# Designing a minibinder against Exosporium protein C

The starting design is a 71-residue minibinder that lays its first strand alongside a strand of the target, Exosporium protein C from Bacillales. All structures and outcomes here are computed, and none has been checked by experiment.

Target sequence: MPHITTFIYSEETKNTPNNKLNVINPLNVFRPAFVPGMFSFSVTFGVIGIDVTEKGHTVRIKFSSSDKRDEPIIDTEDLSLENIPSETATLPPNLRGIMGSLDFRNVVMRAEGEYFTEIFVDGDKLGEYPIYVLAGDQG

Starting binder: DILFFSAKSEIDEDGNLIFFIQYSNGKYLLRIISRDEDGNKIIEEYYFDDDDDDDDIDYYFEDGKLYIYII

Predicted structure:
Amino acid sequence: MPHITTFIYSEETKNTPNNKLNVINPLNVFRPAFVPGMFSFSVTFGVIGIDVTEKGHTVRIKFSSSDKRDEPIIDTEDLSLENIPSETATLPPNLRGIMGSLDFRNVVMRAEGEYFTEIFVDGDKLGEYPIYVLAGDQG
Amino acid sequence: DILFFSAKSEIDEDGNLIFFIQYSNGKYLLRIISRDEDGNKIIEEYYFDDDDDDDDIDYYFEDGKLYIYII
């Protein structure tokens, strides 16, 4: 059964040459200068229980305001996961998985309040991760 | 075995959503989500293999054309 092992909101992520991720300035609250306004952020997440030697697995990420759950601000649609040859795998199938990082630039925040990220694997929602948006002073 | 991927996401001046995705197995995907005049979603996908060595692939829009280059 796939499950999420890691989820972090941050300002930025950077890849290293050896396929490692650096998460830069994790965030508990998004603080745009104003709303309505734009805000850039990153999402990093990990999932185990996906056998990436198999073809056909998908992941989908949505970001929405809690007031408009049916109208996501961001919807990646299904992303087909690449697979690796089974002869090169070194982990048991139930420990295989993915680690993903998405950098969302200039996301429009129309109001203060609760927003959330949803993560789907093979069409099933695995998690929902809230974040509050609280703008700075009006001036 | 953990497959890593990273994505850059951007909205261009015409409102198109661009995902540029890098997988740890050396493959890349450029996905562009746009809408036609009636609001119907159009998804375009371009796959690339990097079998050698460059650190980065990047992209930009100019005059409605997408340019992809290796840095």

Binder residues 1, 3, 5, 7 and 9 form backbone hydrogen bonds with the target from Gly97 to Arg105. Neighbouring binder strands meet the target loop from Thr76 to Glu82. Each variant is made from the running best, initially this design, and compared with it.

## Variant 1

A7V with S24A: keep or toss, as far as predicted binding goes?

Prediction: Keep; binding improves, and this becomes the running best.

Binder Val7 retains alanine's backbone bonds to target Ser101 and Asp103 and its contact with Leu102. Valine favours strands and may fill this spot better. In a binder loop, Ala24 trades serine's contact with target Asn19 for a backbone bond to Glu82. Either replacement could be responsible.

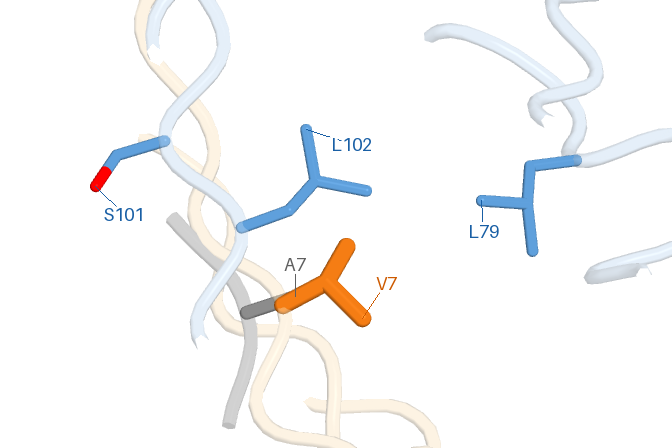
A7V beside target Leu79, Ser101 and Leu102, with the old side chain gray, the new one orange and target residues blue. These views use one predicted model apiece and draw its polar contacts as dashes; only those that persist from model to model count as bonds in the text.

## Variant 2

My colleague expects the F19L, I33R, I43K variant to bind more poorly than the running best. Do you agree?

Prediction: Yes, far more poorly.

No reliable docking emerges. In the running best, binder Phe19 covers target Ile74, Asp75 and Thr76, while Ile43 touches Glu77 and Ile33 grazes it. Positive charges near Glu77 look attractive, but any benefit may be outweighed by losing the aromatic ring and two strand-favouring isoleucines.

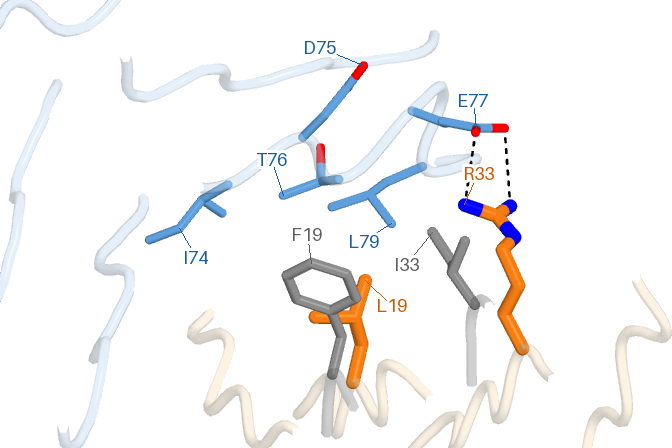
F19L and I33R with target Ile74, Asp75, Thr76, Glu77 and Leu79.

## Variant 3

Would you expect L3E and I21L to destabilise the modelled complex?

Prediction: Yes, severely.

The binder has no dependable placement. Its Leu3 previously nestled against target Val52, Glu82 and Ile84, and its Ile21 against Leu79. Glutamate puts a negative charge beside two hydrophobic residues and another acid, making it the likelier culprit, although the change of shape at 21 may contribute.

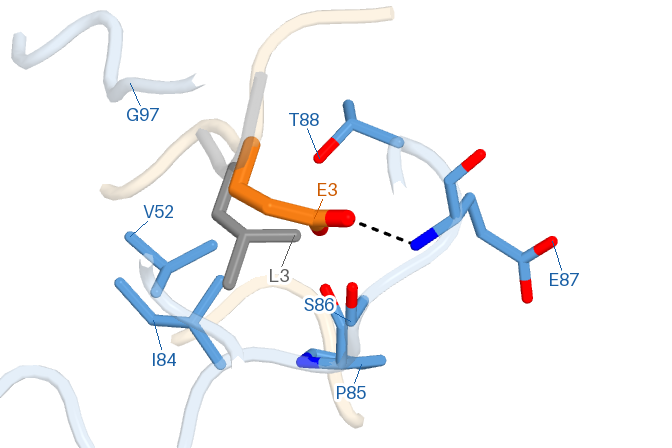
L3E near target Val52, Ile84 and Gly97.

## Variant 4

Do L3Q, F19R and I43A strengthen or weaken the predicted complex?

Prediction: They weaken it greatly.

How the partners meet becomes uncertain. Glutamine is uncharged, but still polar where binder Leu3 met target Val52 and Ile84. Arginine replaces the ring over target Ile74, and alanine shortens the side chain that reached Glu77. Several nonpolar contacts are probably compromised together.

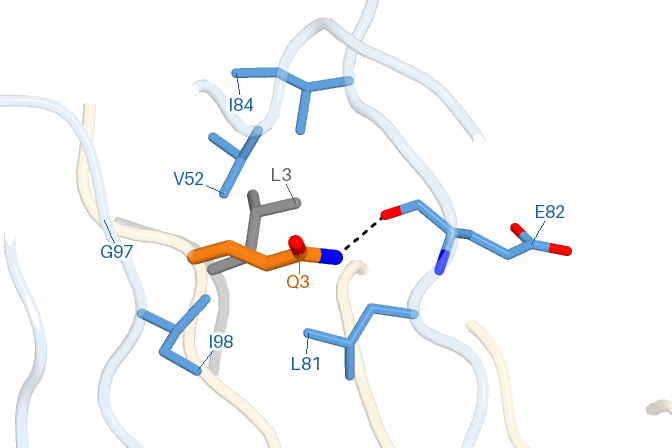
L3Q near target Val52, Glu82 and Ile84.

## Variant 5

L3Q, F4N and F5A: keep or toss, on predicted binding?

Prediction: Toss; binding worsens sharply.

Three consecutive hydrophobic side chains leave the binder's first strand, and no convincing complex forms. Besides the Leu3 contacts, Phe4 touched target Leu21 and Met99, and Phe5 lay against Phe45, Ile98, Met99 and Gly100. Backbone pairing apparently needs support from side chains.

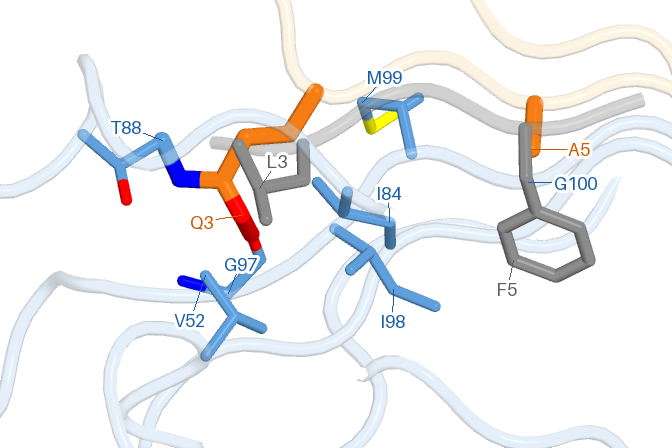
L3Q and F5A with target Val52, Ile84, Ile98, Met99 and Gly100.

## Variant 6

Is my colleague right to predict that F19Y with Y59H binds more poorly than the running best?

Prediction: Yes, your colleague is right.

Binder Tyr19 keeps phenylalanine's contacts with target Ile74, Asp75 and Thr76 and adds a hydrogen bond to the Asp75 backbone. Binder residue 59 has no persistent target contact before or after. These contacts do not explain the decline; the hydroxyl may be costly to strip of water, or His59 may affect the fold.

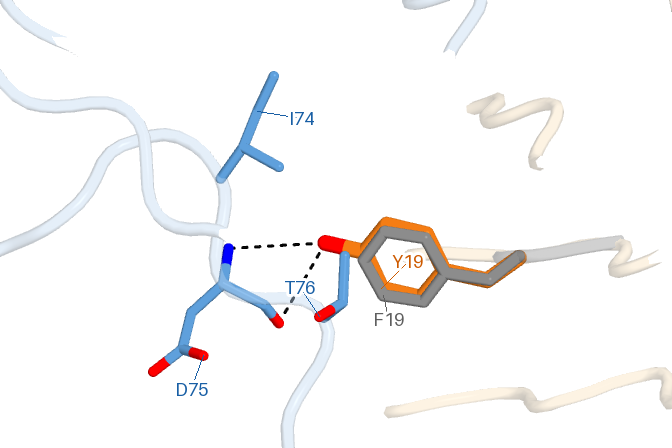
F19Y beside target Ile74, Asp75 and Thr76.

## Variant 7

Should D1G, F19S and A24N be expected to destabilise the complex?

Prediction: Yes, the complex is likely much less stable.

The binder's position is unresolved. Its Asp1 had hydrogen-bonded to the backbone of target Thr90 and Leu91 and formed a salt bridge with Arg96, which glycine cannot reproduce. Ser19 gives up the ring over target Ile74, while Asn24 alters the loop beside Glu82. The first two losses plausibly compound each other.

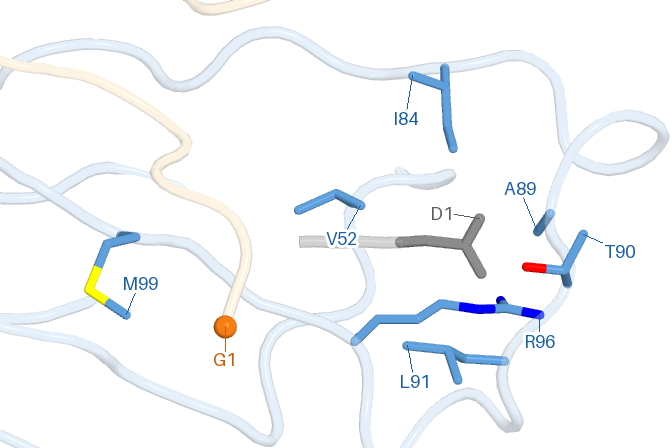
D1G, with the variant laid onto the earlier design's pose, near target Thr90, Leu91 and Arg96.

## Variant 8

Do I2F and K41P strengthen or weaken the modelled complex?

Prediction: They weaken it.

Binder Phe2 still touches target Arg96 and Gly97, reaches Ile48 and Met99, and loses Ile98. Binder residues 1 and 3 also part from target Ile84. Pro41 forfeits lysine's salt bridge to target Glu77 and may distort its own strand, since proline lacks a backbone NH. The blame could lie with either replacement.

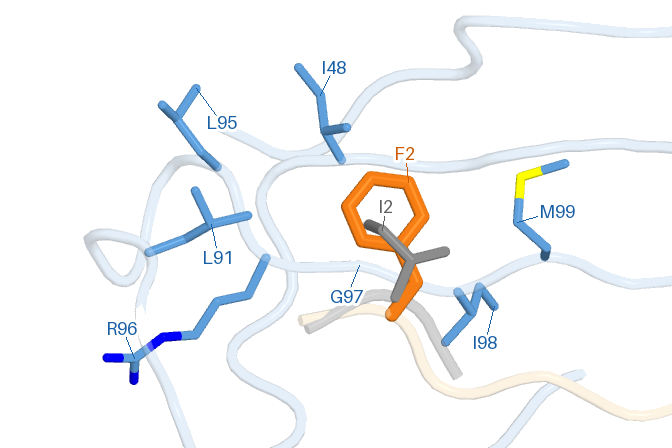
I2F among target Ile48, Arg96, Gly97, Ile98 and Met99.

## Variant 9

L3N with R31V: does predicted binding say keep or toss?

Prediction: Toss; binding is far worse.

No trustworthy arrangement is found. Binder Asn3 is short and polar, probably a poor partner for target Val52 and Ile84. Val31 cannot supply the hydrogen bonds that arginine made to the backbone of target Thr76 and Asp78, so two separate attachments are affected.

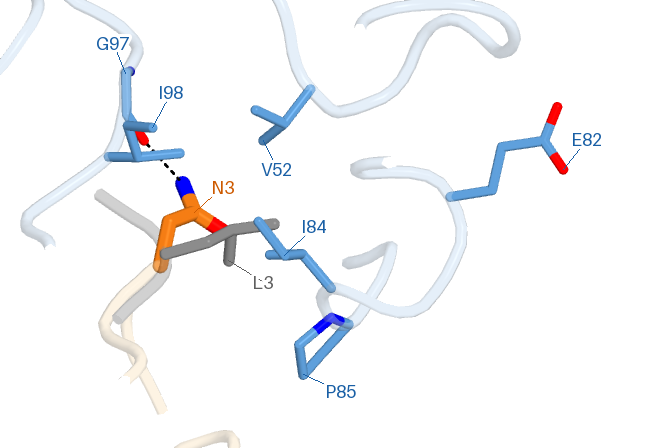
L3N near target Val52, Glu82 and Ile84.

## Variant 10

A colleague expects D1N, L3V and I33W to give poorer binding than the running best. What is your opinion?

Prediction: Your colleague is right, by a wide margin.

Again the docking is unreliable. Binder Asn1 lacks the charge that paired with target Arg96. Val3 stays hydrophobic but may fall short of target Val52 and Ile84, and Trp33 adds bulk where isoleucine only brushed target residues 75 to 77. The cause cannot be singled out.

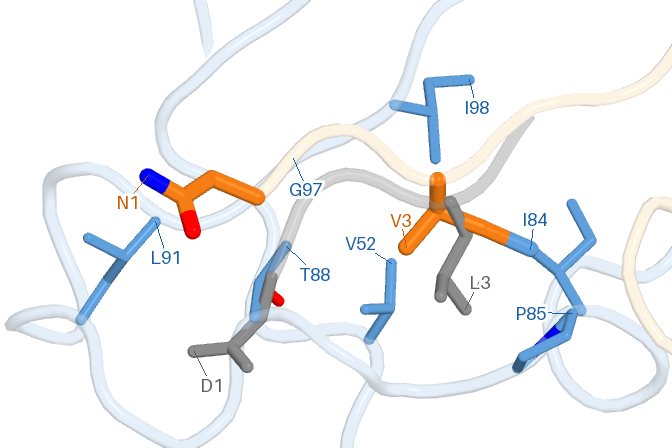
D1N and L3V near target Val52, Ile84, Leu91 and Gly97.

## Variant 11

Would you expect V7I, F19Y and A24S to destabilise the complex?

Prediction: Yes, it is likely destabilised considerably.

Despite the small chemical changes, no credible binding mode remains. Binder Ile7 may crowd the spot where valine met target Leu102. Tyr19 appeared in a milder setback in variant 6, and Ser24 was tolerated in the starting design, so suspicion falls on Ile7 or the combination.

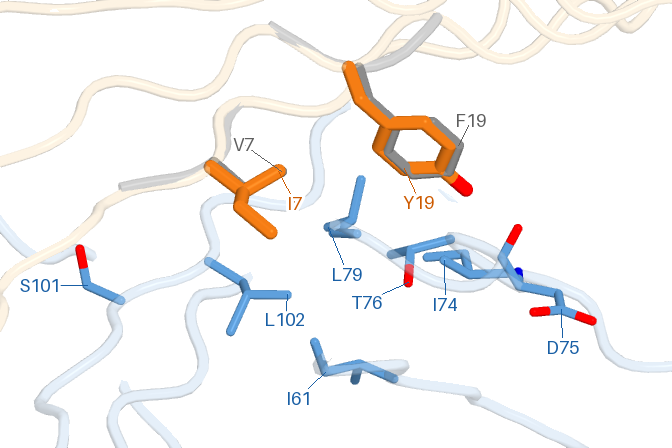
V7I and F19Y with target Ile74, Asp75, Thr76, Ser101 and Leu102.

## Variant 12

Do S9V and L17K strengthen or weaken the predicted complex?

Prediction: They strengthen it, and both enter the running best.

Binder Val9 preserves serine's backbone bonds to target Asp103 and Arg105 and its contact with Phe104, while also reaching Ile74. Binder Lys17 rests on Ile74 too, where leucine only skimmed Ile73 and Asp75, and binder Ile11 joins them. Better burial of this hydrophobic target residue plausibly explains the gain.

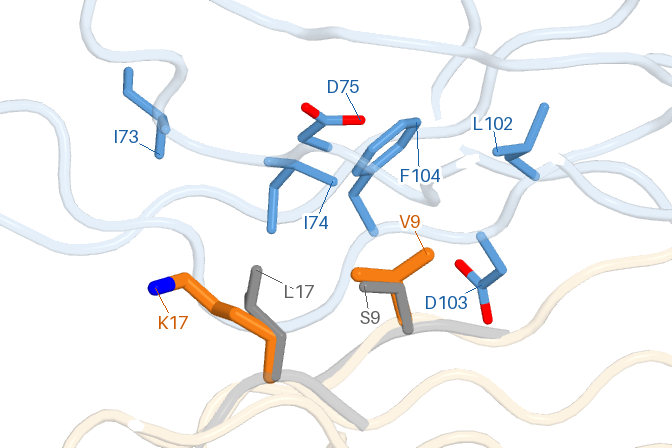
S9V and L17K with target Ile73, Ile74, Asp75 and Phe104.

## Variant 13

E10D, I21V and D53P: keep or toss, for predicted binding?

Prediction: Keep; binding improves, giving a new running best.

Binder Asp10 forms a salt bridge with target Arg105, which the longer glutamate hardly reached. Val21 maintains contact with target Leu79, and loop residue 53 has no lasting target contact either way. The bridge is an appealing explanation, but it is not tested alone.

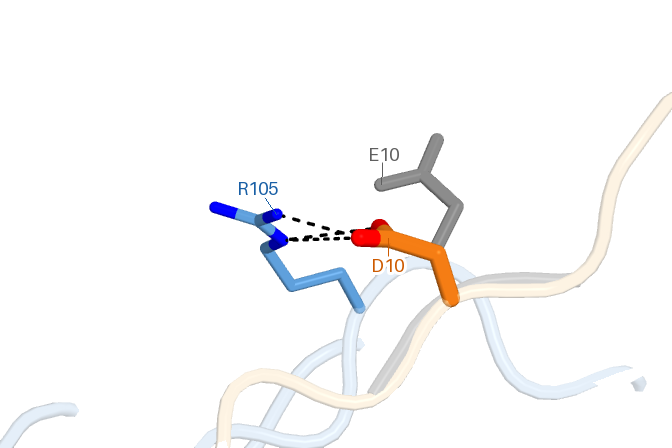
E10D beside target Arg105.

## Variant 14

Is it true, as my colleague predicts, that F4E with N25E binds more poorly than the running best?

Prediction: Yes, binding is weaker.

Binder Phe4 lay against target Asn19, Leu21 and Met99; glutamate only grazes Asn19 and Met99. Binder Glu25 loses asparagine's hydrogen bonds to target Glu82, and binder Tyr23 lets go of Ser80 and Glu82. Repulsion between Glu25 and target Glu82 may be loosening this edge.

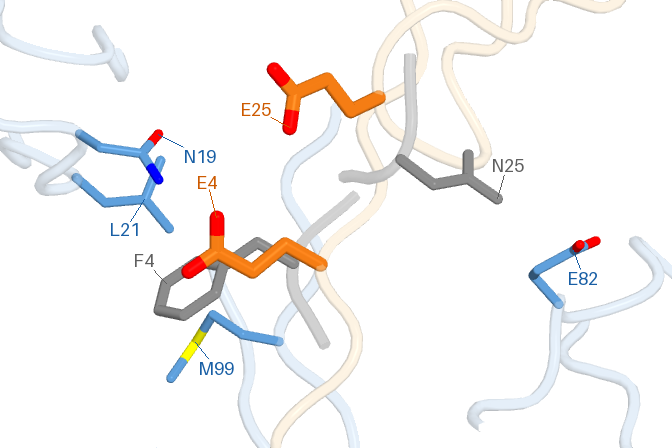
F4E and N25E with target Asn19, Leu21, Glu82 and Met99.

## Variant 15

Would you expect F4P, A24F and D50H to destabilise the complex?

Prediction: No, it is likely stabilised, and all three join the running best.

Binder Phe24 exchanges a backbone bond to target Glu82 for side-chain packing against Glu82 and Ile84, and binder Lys27 gains a salt bridge to Glu82. Pro4 touches only target Asn19, so the ring at 4 is dispensable here. Residue 50 makes no sustained target contact. Covering Ile84 may supply the benefit.

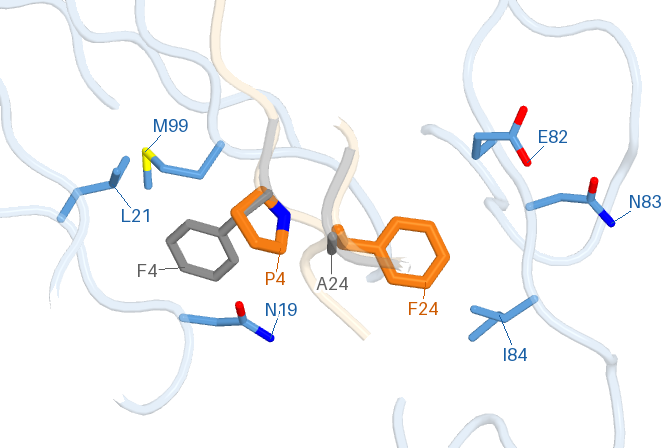
F4P and A24F with target Asn19, Leu21, Glu82, Ile84 and Met99.

## Variant 16

Do V7A, V9S and F24S strengthen or weaken the modelled complex?

Prediction: They weaken it substantially.

All three binder positions revert to their starting residues. Backbone pairing at 7 and 9 survives, but residues 9, 11 and 17 lose target Ile74. Ser24 hydrogen-bonds to target Glu82 and no longer covers Ile84. The new polar bonds apparently cannot replace the lost hydrophobic packing.

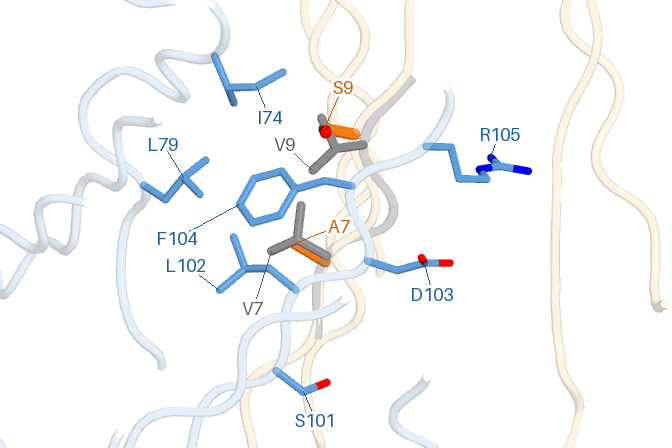
V9S and V7A with target Ile74, Ser101, Leu102, Asp103 and Phe104.

## The final design

Variant 15 is the best overall, with a confidently modelled interface and far better predicted binding than the start. It carries F4P, A7V, S9V, E10D, L17K, I21V, S24F, D50H and D53P.

Final binder: DILPFSVKVDIDEDGNKIFFVQYFNGKYLLRIISRDEDGNKIIEEYYFDHDDPDDDIDYYFEDGKLYIYII

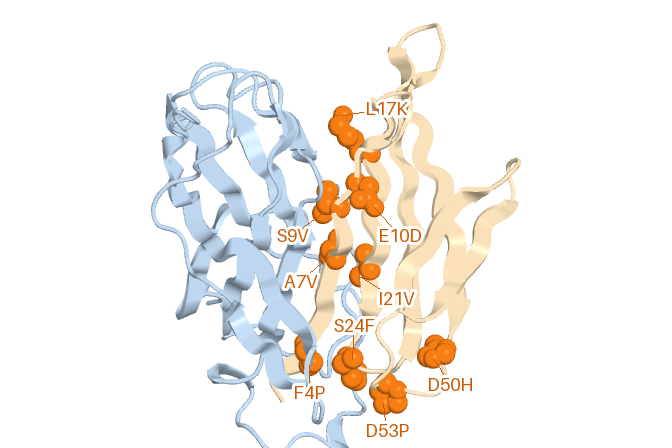
The whole final complex, with the target pale blue, the binder pale orange and side chains that differ from the start as orange spheres.

## What this target wants

The predictions favour a strand paired with target Gly97 to Arg105 and supported by hydrophobic side chains: binder Leu3 against Val52 and Ile84, Phe5 against Phe45 and Ile98, and valines at 7 and 9 against Leu102. They also favour covering target Ile74 with Val9, Lys17 and Phe19, and target Ile84 with Phe24.

Around this core, the favoured design complements the target's charges, with binder Asp1 at Arg96, Asp10 at Arg105, Lys27 at Glu82 and Lys41 at Glu77. Binder Arg31 holds the backbone of the target loop at Thr76 and Asp78.

The predictions argue against polar or shorter residues at binder position 3, replacing Asp1 or Phe19, an acid at 25, proline at 41, and shrinking 7, 9 and 24 together. Because every variant combines replacements, each single-position preference remains an inference.